# Binding to Vibrio TusB: side chains at a modelled interface

The target was the sulfur relay protein TusB from Vibrio.

Target sequence: MLHIIKNETGFKHAQCYLNLHDAIILTQDASYLAGMPLFSEKDNVFVLSEDLQARGLSVESSNNLQVIDFKGFVELTETHENSITWE

Starting minibinder: RTRSTLRAFIAAILEEYERDPEEAEESAEERVEDFVEESDDSDVDADEALDLAKALFRWLKRDPDAADDFKDILRP

The predicted pose of the binder on its target:
């Protein structure tokens, strides 16, 4: 399952549905969450570089968080048969 | 600013798919070739661009709400 998070409210709504092996991608205003220690125990957390750049944010790929581009996002949709968007 | 031409290409493919999915798929190879020819950026590969377009079409077929979600994601 791929969880597409668009903002902080979407993240809060998704929290009780996250399974151990699910992927999470932070998009839009949820990109502000990438700098927070909310995901320290997860391996499958991603953030769009385009959304970071649009907001003037700098986040290093580290601590199981990977910065990817639109190509990487579409590839995630290929490796996960189902996706759901939270806002 | 060399990073954004792929975003514009993807946005155009999405708009065409919304109007006429069959036409978008039938014309995809030609549109990729045109995009690559117009680009002076050596980082753009025609095979990668086509694979991306095909993956996008597969996603849109699996998820009927994907087009609306993806429009928001493409917006800065």
């Amino acid at each position: 399952m791929l969880h597409i998070i668009k903002n902080e409210t979407g993240f809060k709504h998704a929290q009780c549905y996250l399974n151990l092996h699910d992927a999470i991608i932070l998009t839009q205003d949820a990109s502000y969450l990438a700098g927070m220690p909310l995901f320290s125990e997860k391996d499958n957390v991603f953030v769009l570089s385009e959304d970071l750049q649009a907001r003037g944010l700098s986040v290093e790929s580290s601590n199981n968080l990977q910065v990817i581009d639109f190509k990487g996002f579409v590839e995630l949709t290929e490796t996960h048969e189902n996706s759901i968007t939270w806002e | 600013r060399t990073r954004s031409t792929l975003r514009a290409f993807i946005a155009a493919i999405l708009e065409e798919y919304e109007r006429d999915p069959e036409e978008a798929e039938e014309s995809a190879e030609e549109r990729v070739e045109d995009f690559v020819e117009e680009s002076d950026d050596s980082d753009v590969d025609a095979d990668e661009a086509l694979d991306l377009a095909k993956a996008l079409f597969r996603w849109l077929k699996r998820d009927p709400d994907a087009a609306d979600d993806f429009k928001d994601i493409l917006r800065p």

All structures here were modelled, and every effect on binding is a prediction rather than a measurement.

## 1. I73H

Following I73H, predicted affinity decreased relative to the starting design. The mutation put a polar ring in place of a branched hydrocarbon in the binder's fourth helix. Neither design could be placed reliably on the target, so no contact explained the decline.

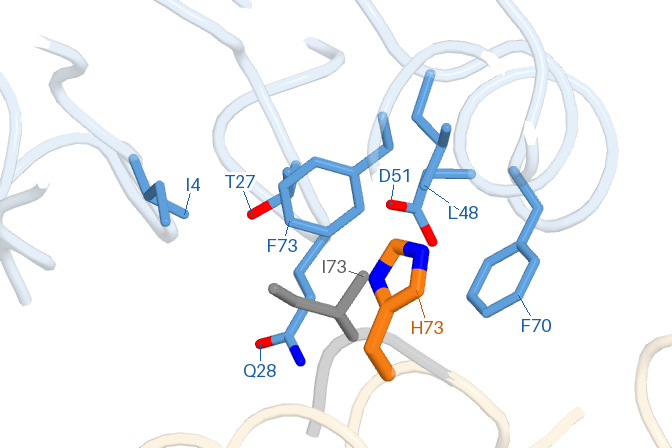
I73H near target Ile4, Thr27, Gln28, Phe70 and Phe73, with the old side chain in gray, the new one in orange and target residues in blue. Each close-up shows one of several predicted models, with close polar atoms joined by dashes; only those that persist from model to model count as bonds in the text.

## 2. L52V+A55I+W59F

L52V+A55I+W59F left the binder's expected binding about the same. All three mutations reshaped hydrophobic side chains in its third helix, and the binding mode remained uncertain. The starting design stayed the current lead.

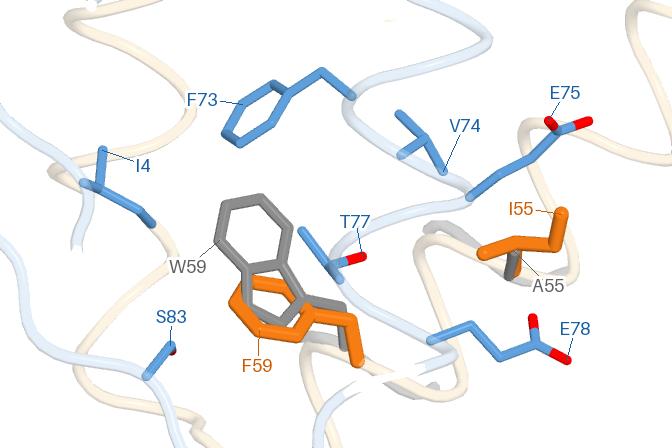
W59F and A55I near target Ile4, Phe73, Val74, Thr77 and Glu78.

## 3. A55Q+R62Q

For A55Q+R62Q, the prediction was a decline from the current lead. Glutamine replaced a methyl side chain and a positively charged one in the third helix. With the binder's placement still unresolved, neither mutation could be singled out.

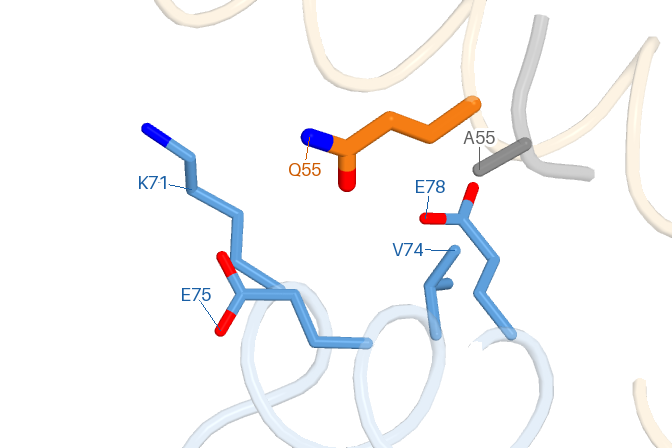
A55Q near target Lys71, Val74, Glu75 and Glu78.

## 4. A55P+R58K+L74T

A55P+R58K+L74T gave a worse predicted binder, again without a dependable binding mode. Proline may have disturbed the third helix, since it cannot donate a backbone hydrogen bond, while threonine reduced the hydrophobic surface of the fourth.

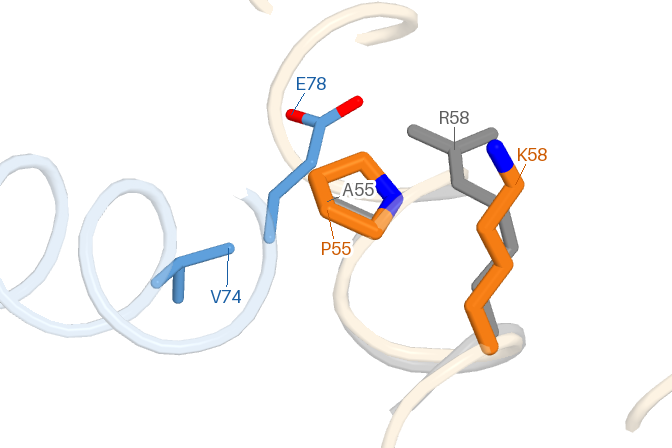
A55P and R58K near target Val74 and Glu78.

## 5. W59M+F70D

Introduced into this binder, W59M+F70D was a setback for predicted binding. It removed aromatic rings from the third and fourth helices and replaced one with a charge. The models were too uncertain to show a cause, and the starting design was retained.

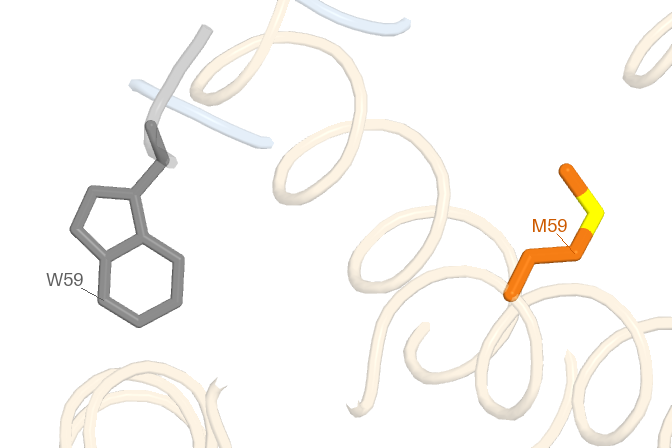
W59M, with the old binder laid onto the new pose and no target residue close enough to be drawn.

## 6. R3H+A66E

With R3H+A66E, computed affinity increased over the current lead, and a well-defined complex emerged. Binder Glu66, in the fourth helix, formed a hydrogen bond with Thr85 on a target strand, which alanine's side chain could not have done. Binder His3, in a loop, made no lasting target contact. Glu66 was the more plausible contributor, though it was not tested alone. This variant became the current lead.

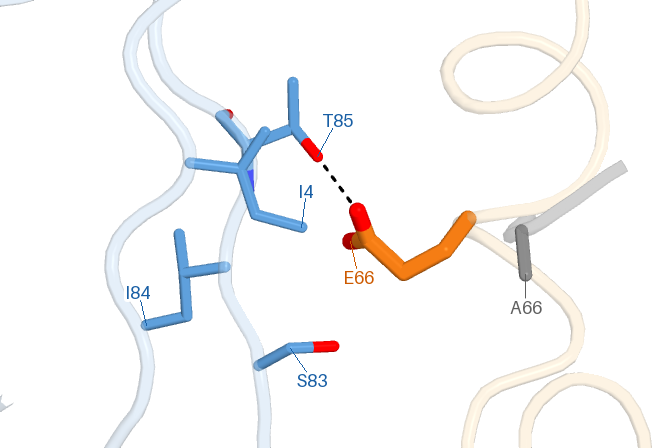
A66E near target Ile4, Ser83, Ile84 and Thr85.

## 7. D69T+R75Y

D69T+R75Y made the binder bind about the same in the model. In the fourth helix, Thr69 preserved the aspartate's contact with target Thr85 while removing a negative charge near target Glu87. Loop residue 75 lost its faint contact with target Gln28, and binder Asp63 gained a hydrogen bond to the backbone of target Ser83. These changes brought no net benefit, and the current lead stood.

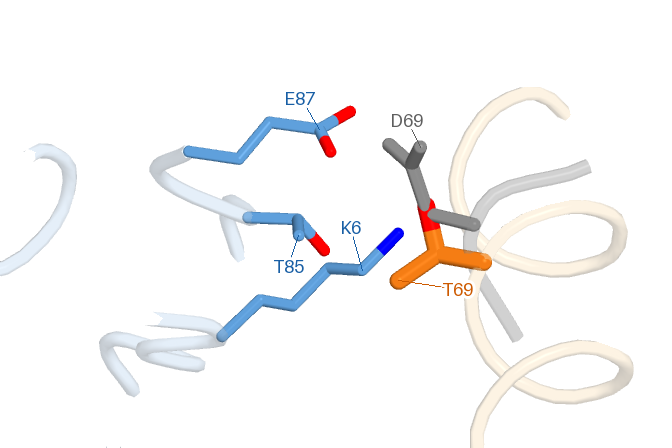
D69T near target Lys6, Thr85 and Glu87.

## 8. E48D+F70L

Predicted affinity for E48D+F70L fell below that of the current lead, and the binding mode became uncertain again. Binder Glu48, in the third helix, had formed a salt bridge with target Lys71, and binder Phe70 had rested against target Phe73. Both mutations looked conservative, but aspartate has less reach and leucine lacks a flat aromatic face. Either difference could have mattered.

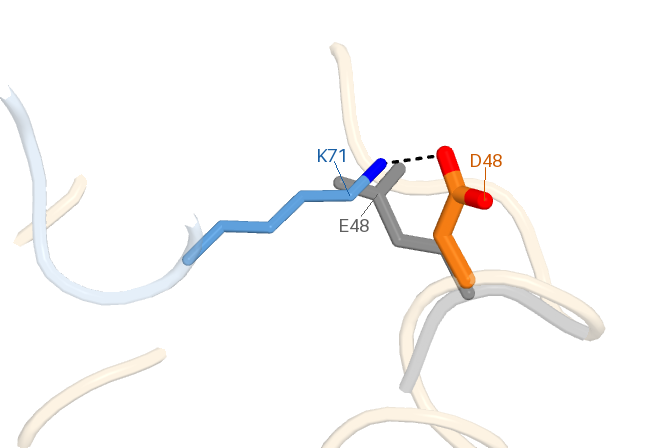
E48D near target Lys71.

## 9. L6M+A55K

L6M+A55K yielded a far better predicted binder. Met6, in the first helix, stayed clear of the target, as leucine had. Binder Lys55 lay against target Glu78, as alanine had, and its positive charge may have suited this acidic spot, although no salt bridge appeared. Elsewhere, binder Arg62 settled against target Glu81, and binder Asp63 formed a hydrogen bond with the backbone of target Ser83. The contacts only partly explained so large a gain. Both mutations were carried forward.

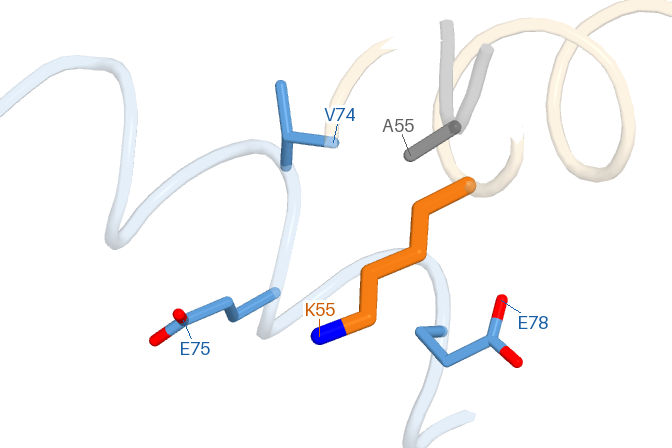
A55K near target Val74, Glu75 and Glu78.

## 10. L52A

L52A was a roughly neutral change for predicted binding. Binder Leu52, in the third helix, had leaned on target Lys71 and Val74, which alanine only grazed. Binder Lys55 gained contact with target Glu75, but binder Asp51 also came near that like charge. The salt bridge from binder Glu48 to target Lys71 was lost, along with contacts from binder Asp63 and Glu66. Leucine's bulk appeared dispensable, but the current lead was kept.

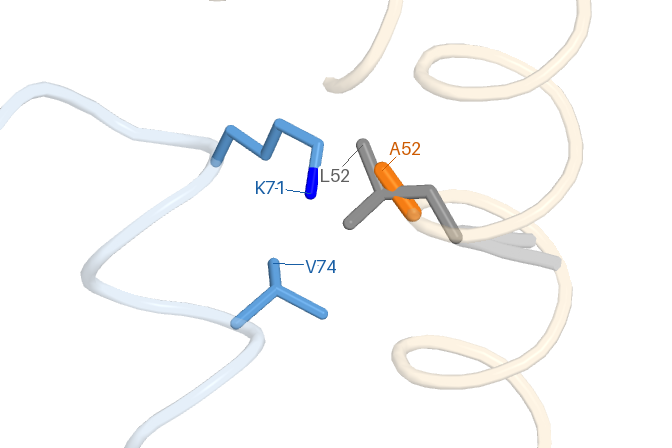
L52A near target Lys71 and Val74.

## 11. L52T

Modelled affinity following L52T increased relative to the current lead. Threonine kept the contact with target Val74 and gave up target Lys71, which binder Met6 now touched. Binder Asp63 lost its hydrogen bond to the backbone of target Ser83. A compact, branched side chain may have made room while still covering the valine, something alanine scarcely did. This variant became the current lead.

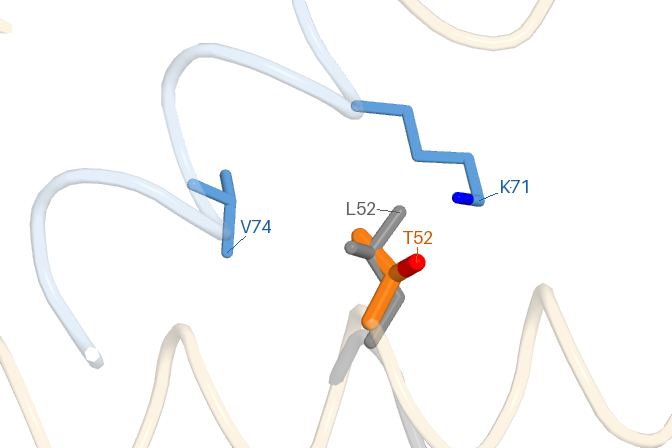
L52T near target Lys71 and Val74.

## 12. R62H+D63K

R62H+D63K was predicted to make the binder bind far worse, and it no longer had a reliable placement. Binder Arg62, at the end of the third helix, had formed hydrogen bonds with the backbone of target Thr77, His80 and Glu81. Histidine has neither the reach nor the spread of hydrogen-bond donors of arginine. In the adjoining loop, lysine reversed the charge of binder Asp63, which had bonded to target Ser83. Either loss could have loosened this edge of the interface.

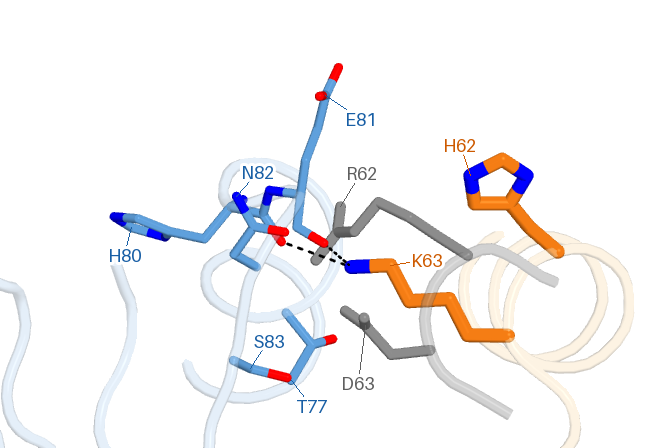
R62H and D63K near target Thr77, His80, Glu81, Asn82 and Ser83.

## 13. R7E+F70W

For R7E+F70W, the computed result was a steep decline from the current lead. Binder Arg7, in the first helix, had formed a salt bridge with target Glu50 and lain against target Phe70. Glutamate kept the ring contact but set like charges together. Binder Phe70 had nestled against target Phe70 and Phe73, whereas tryptophan held no stable contact, perhaps because it was too large. Charge and shape both offered explanations.

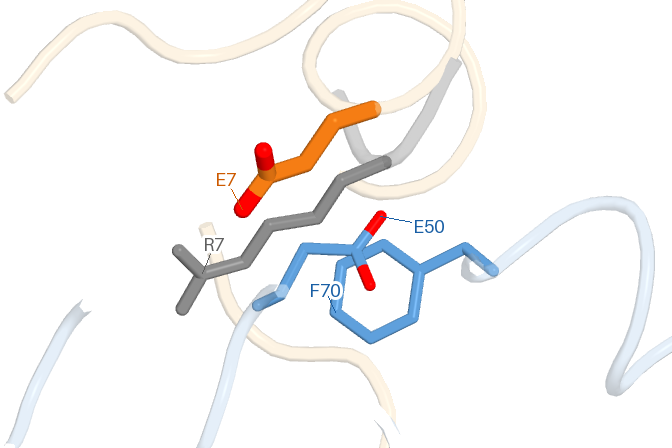
R7E near target Glu50 and Phe70.

## 14. I10K+L74F

I10K+L74F produced a far worse predicted binder. Binder Ile10 and Leu74, in the first and fourth helices, had both touched target Phe70, and their replacements still did. Lys10 added a salt bridge with target Glu50, and Phe74 reached target Phe73. Binder Arg7, however, lost its packing against target Glu50 and Phe70. The new side chains may have crowded the site or partly buried a charge, outweighing the added contacts.

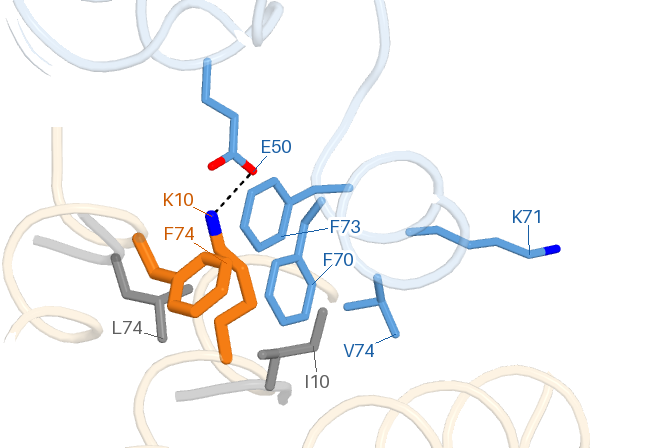
I10K and L74F near target Glu50, Phe70, Lys71, Phe73 and Val74.

## 15. E18L+D63Q+R75Q

Introduced together, E18L+D63Q+R75Q improved predicted binding. Binder positions 18 and 75, in the first helix and a loop, had no persistent target contact before or after. Gln63 formed a hydrogen bond with the backbone of target Ser83, the residue that aspartate had also engaged. Unlike a charged aspartate, an amide can donate as well as accept, which may suit a strand edge. Binder Glu66 gained a hydrogen bond to the backbone of target Thr85, and binder Asp72 gained one to target Gln28. No mutation was isolated, and all three were carried forward.

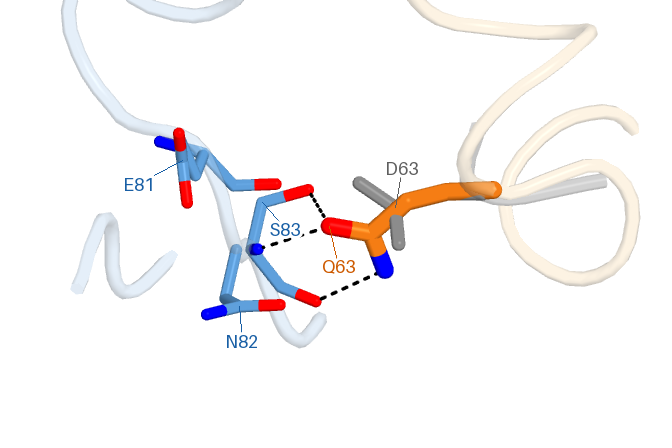
D63Q near target Glu81, Asn82 and Ser83.

## 16. L56R+L74P

After L56R+L74P, expected affinity decreased sharply against the current lead, and the complex became ill-defined. Binder Leu56, in the third helix, had only brushed target Val74, while binder Leu74 had lain against target Phe70. Arginine may have brought charge into a nonpolar region, and proline may have distorted the fourth helix while removing leucine's contact.

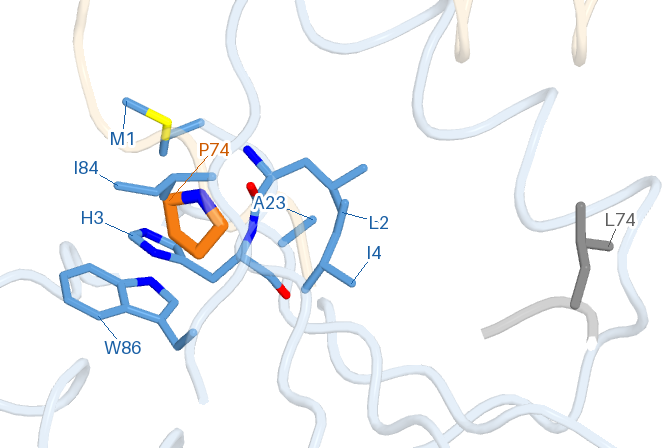
L74P in the variant laid onto the earlier design's pose, with target Met1, Leu2, His3, Ile4, Ala23, Ile84 and Trp86.

## 17. R7S+F70Y

R7S+F70Y made the binder bind far worse in the prediction. Binder Ser7 still touched target Glu50 and Phe70, but a hydrogen bond replaced the salt bridge. Binder Tyr70 left the target's phenylalanines and only skimmed target Ile4, Ser83 and Thr85, perhaps because its hydroxyl fitted poorly in the nonpolar site. Binder Trp59 lost contact with target Ile4, and binder Arg62 and Gln63 lost hydrogen bonds to the backbone of target His80 and Ser83, respectively. The disturbance thus spread beyond the mutated positions.

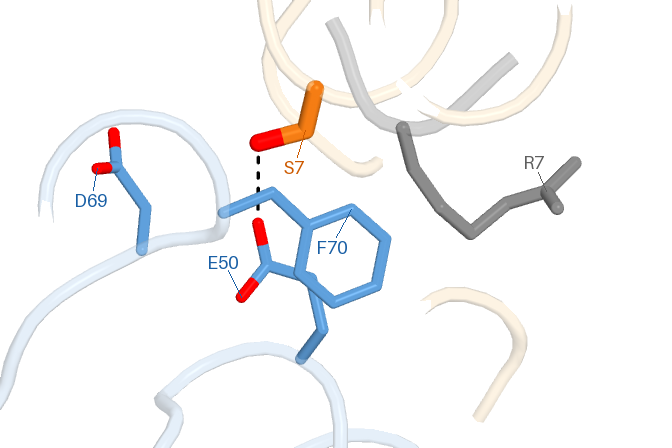
R7S near target Glu50, Asp69 and Phe70.

## 18. A46P+D51E

Predicted affinity for A46P+D51E showed no clear departure from the current lead. Neither position in the third helix engaged the target consistently, before or after. Proline was perhaps tolerated because it lay near the start of the helix, and glutamate preserved the charge. The mutations were not retained.

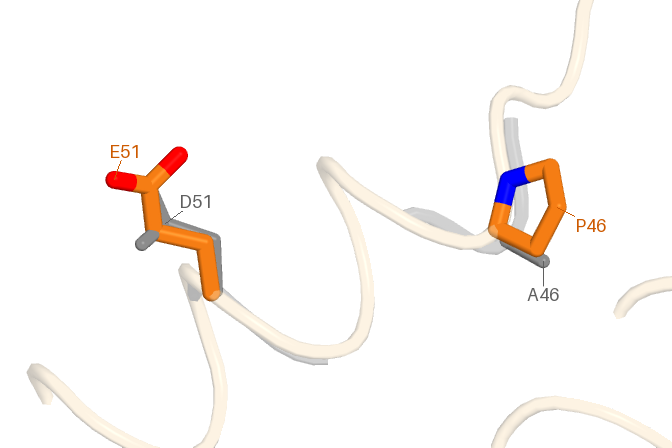
A46P and D51E, with no target residue close enough to be drawn.

## The final design

The best design was variant 15, which carried R3H+L6M+E18L+L52T+A55K+D63Q+A66E+R75Q. It had a well-defined modelled interface and was predicted to bind far better than the starting design.

Final sequence: RTHSTMRAFIAAILEEYLRDPEEAEESAEERVEDFVEESDDSDVDADEALDTAKKLFRWLKRQPDEADDFKDILQP

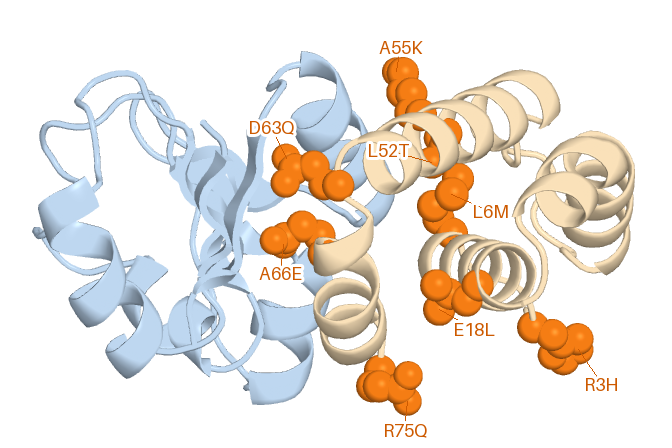
The whole final complex, with the target in pale blue, the binder in pale orange and side chains that differ from the start as orange spheres.

## What the target wants from a binder

The predictions favored a closely fitted hydrophobic centre. Binder Ile10, Phe70, Ile73 and Leu74 gathered around target Phe70, and binder Trp59, Phe70 and Ile73 met target Phe73. Trp59 also touched target Ile4 and Thr77 and formed a hydrogen bond with target Ser83. Beside target Val74, binder position 52 did better with threonine than with leucine or alanine.

Around this centre, the models favored complementary charges. Binder Arg7 paired with target Glu50, binder Glu48 with target Lys71, and binder Asp69 and Asp72 with target Lys6. Binder Arg58 formed a salt bridge with target Glu78, with binder Lys55 alongside. Long polar side chains suited the target's exposed backbone, with binder Arg62 at target Thr77, His80 and Glu81, binder Gln63 at target Ser83, and binder Glu66 at target Thr85.

The predictions argued against replacing binder Phe70, Leu74, Arg7 or Arg62, putting charge into the hydrophobic centre, or placing proline well inside a contacting helix. Most of these cautions came from combined mutations, so the share of each remained uncertain.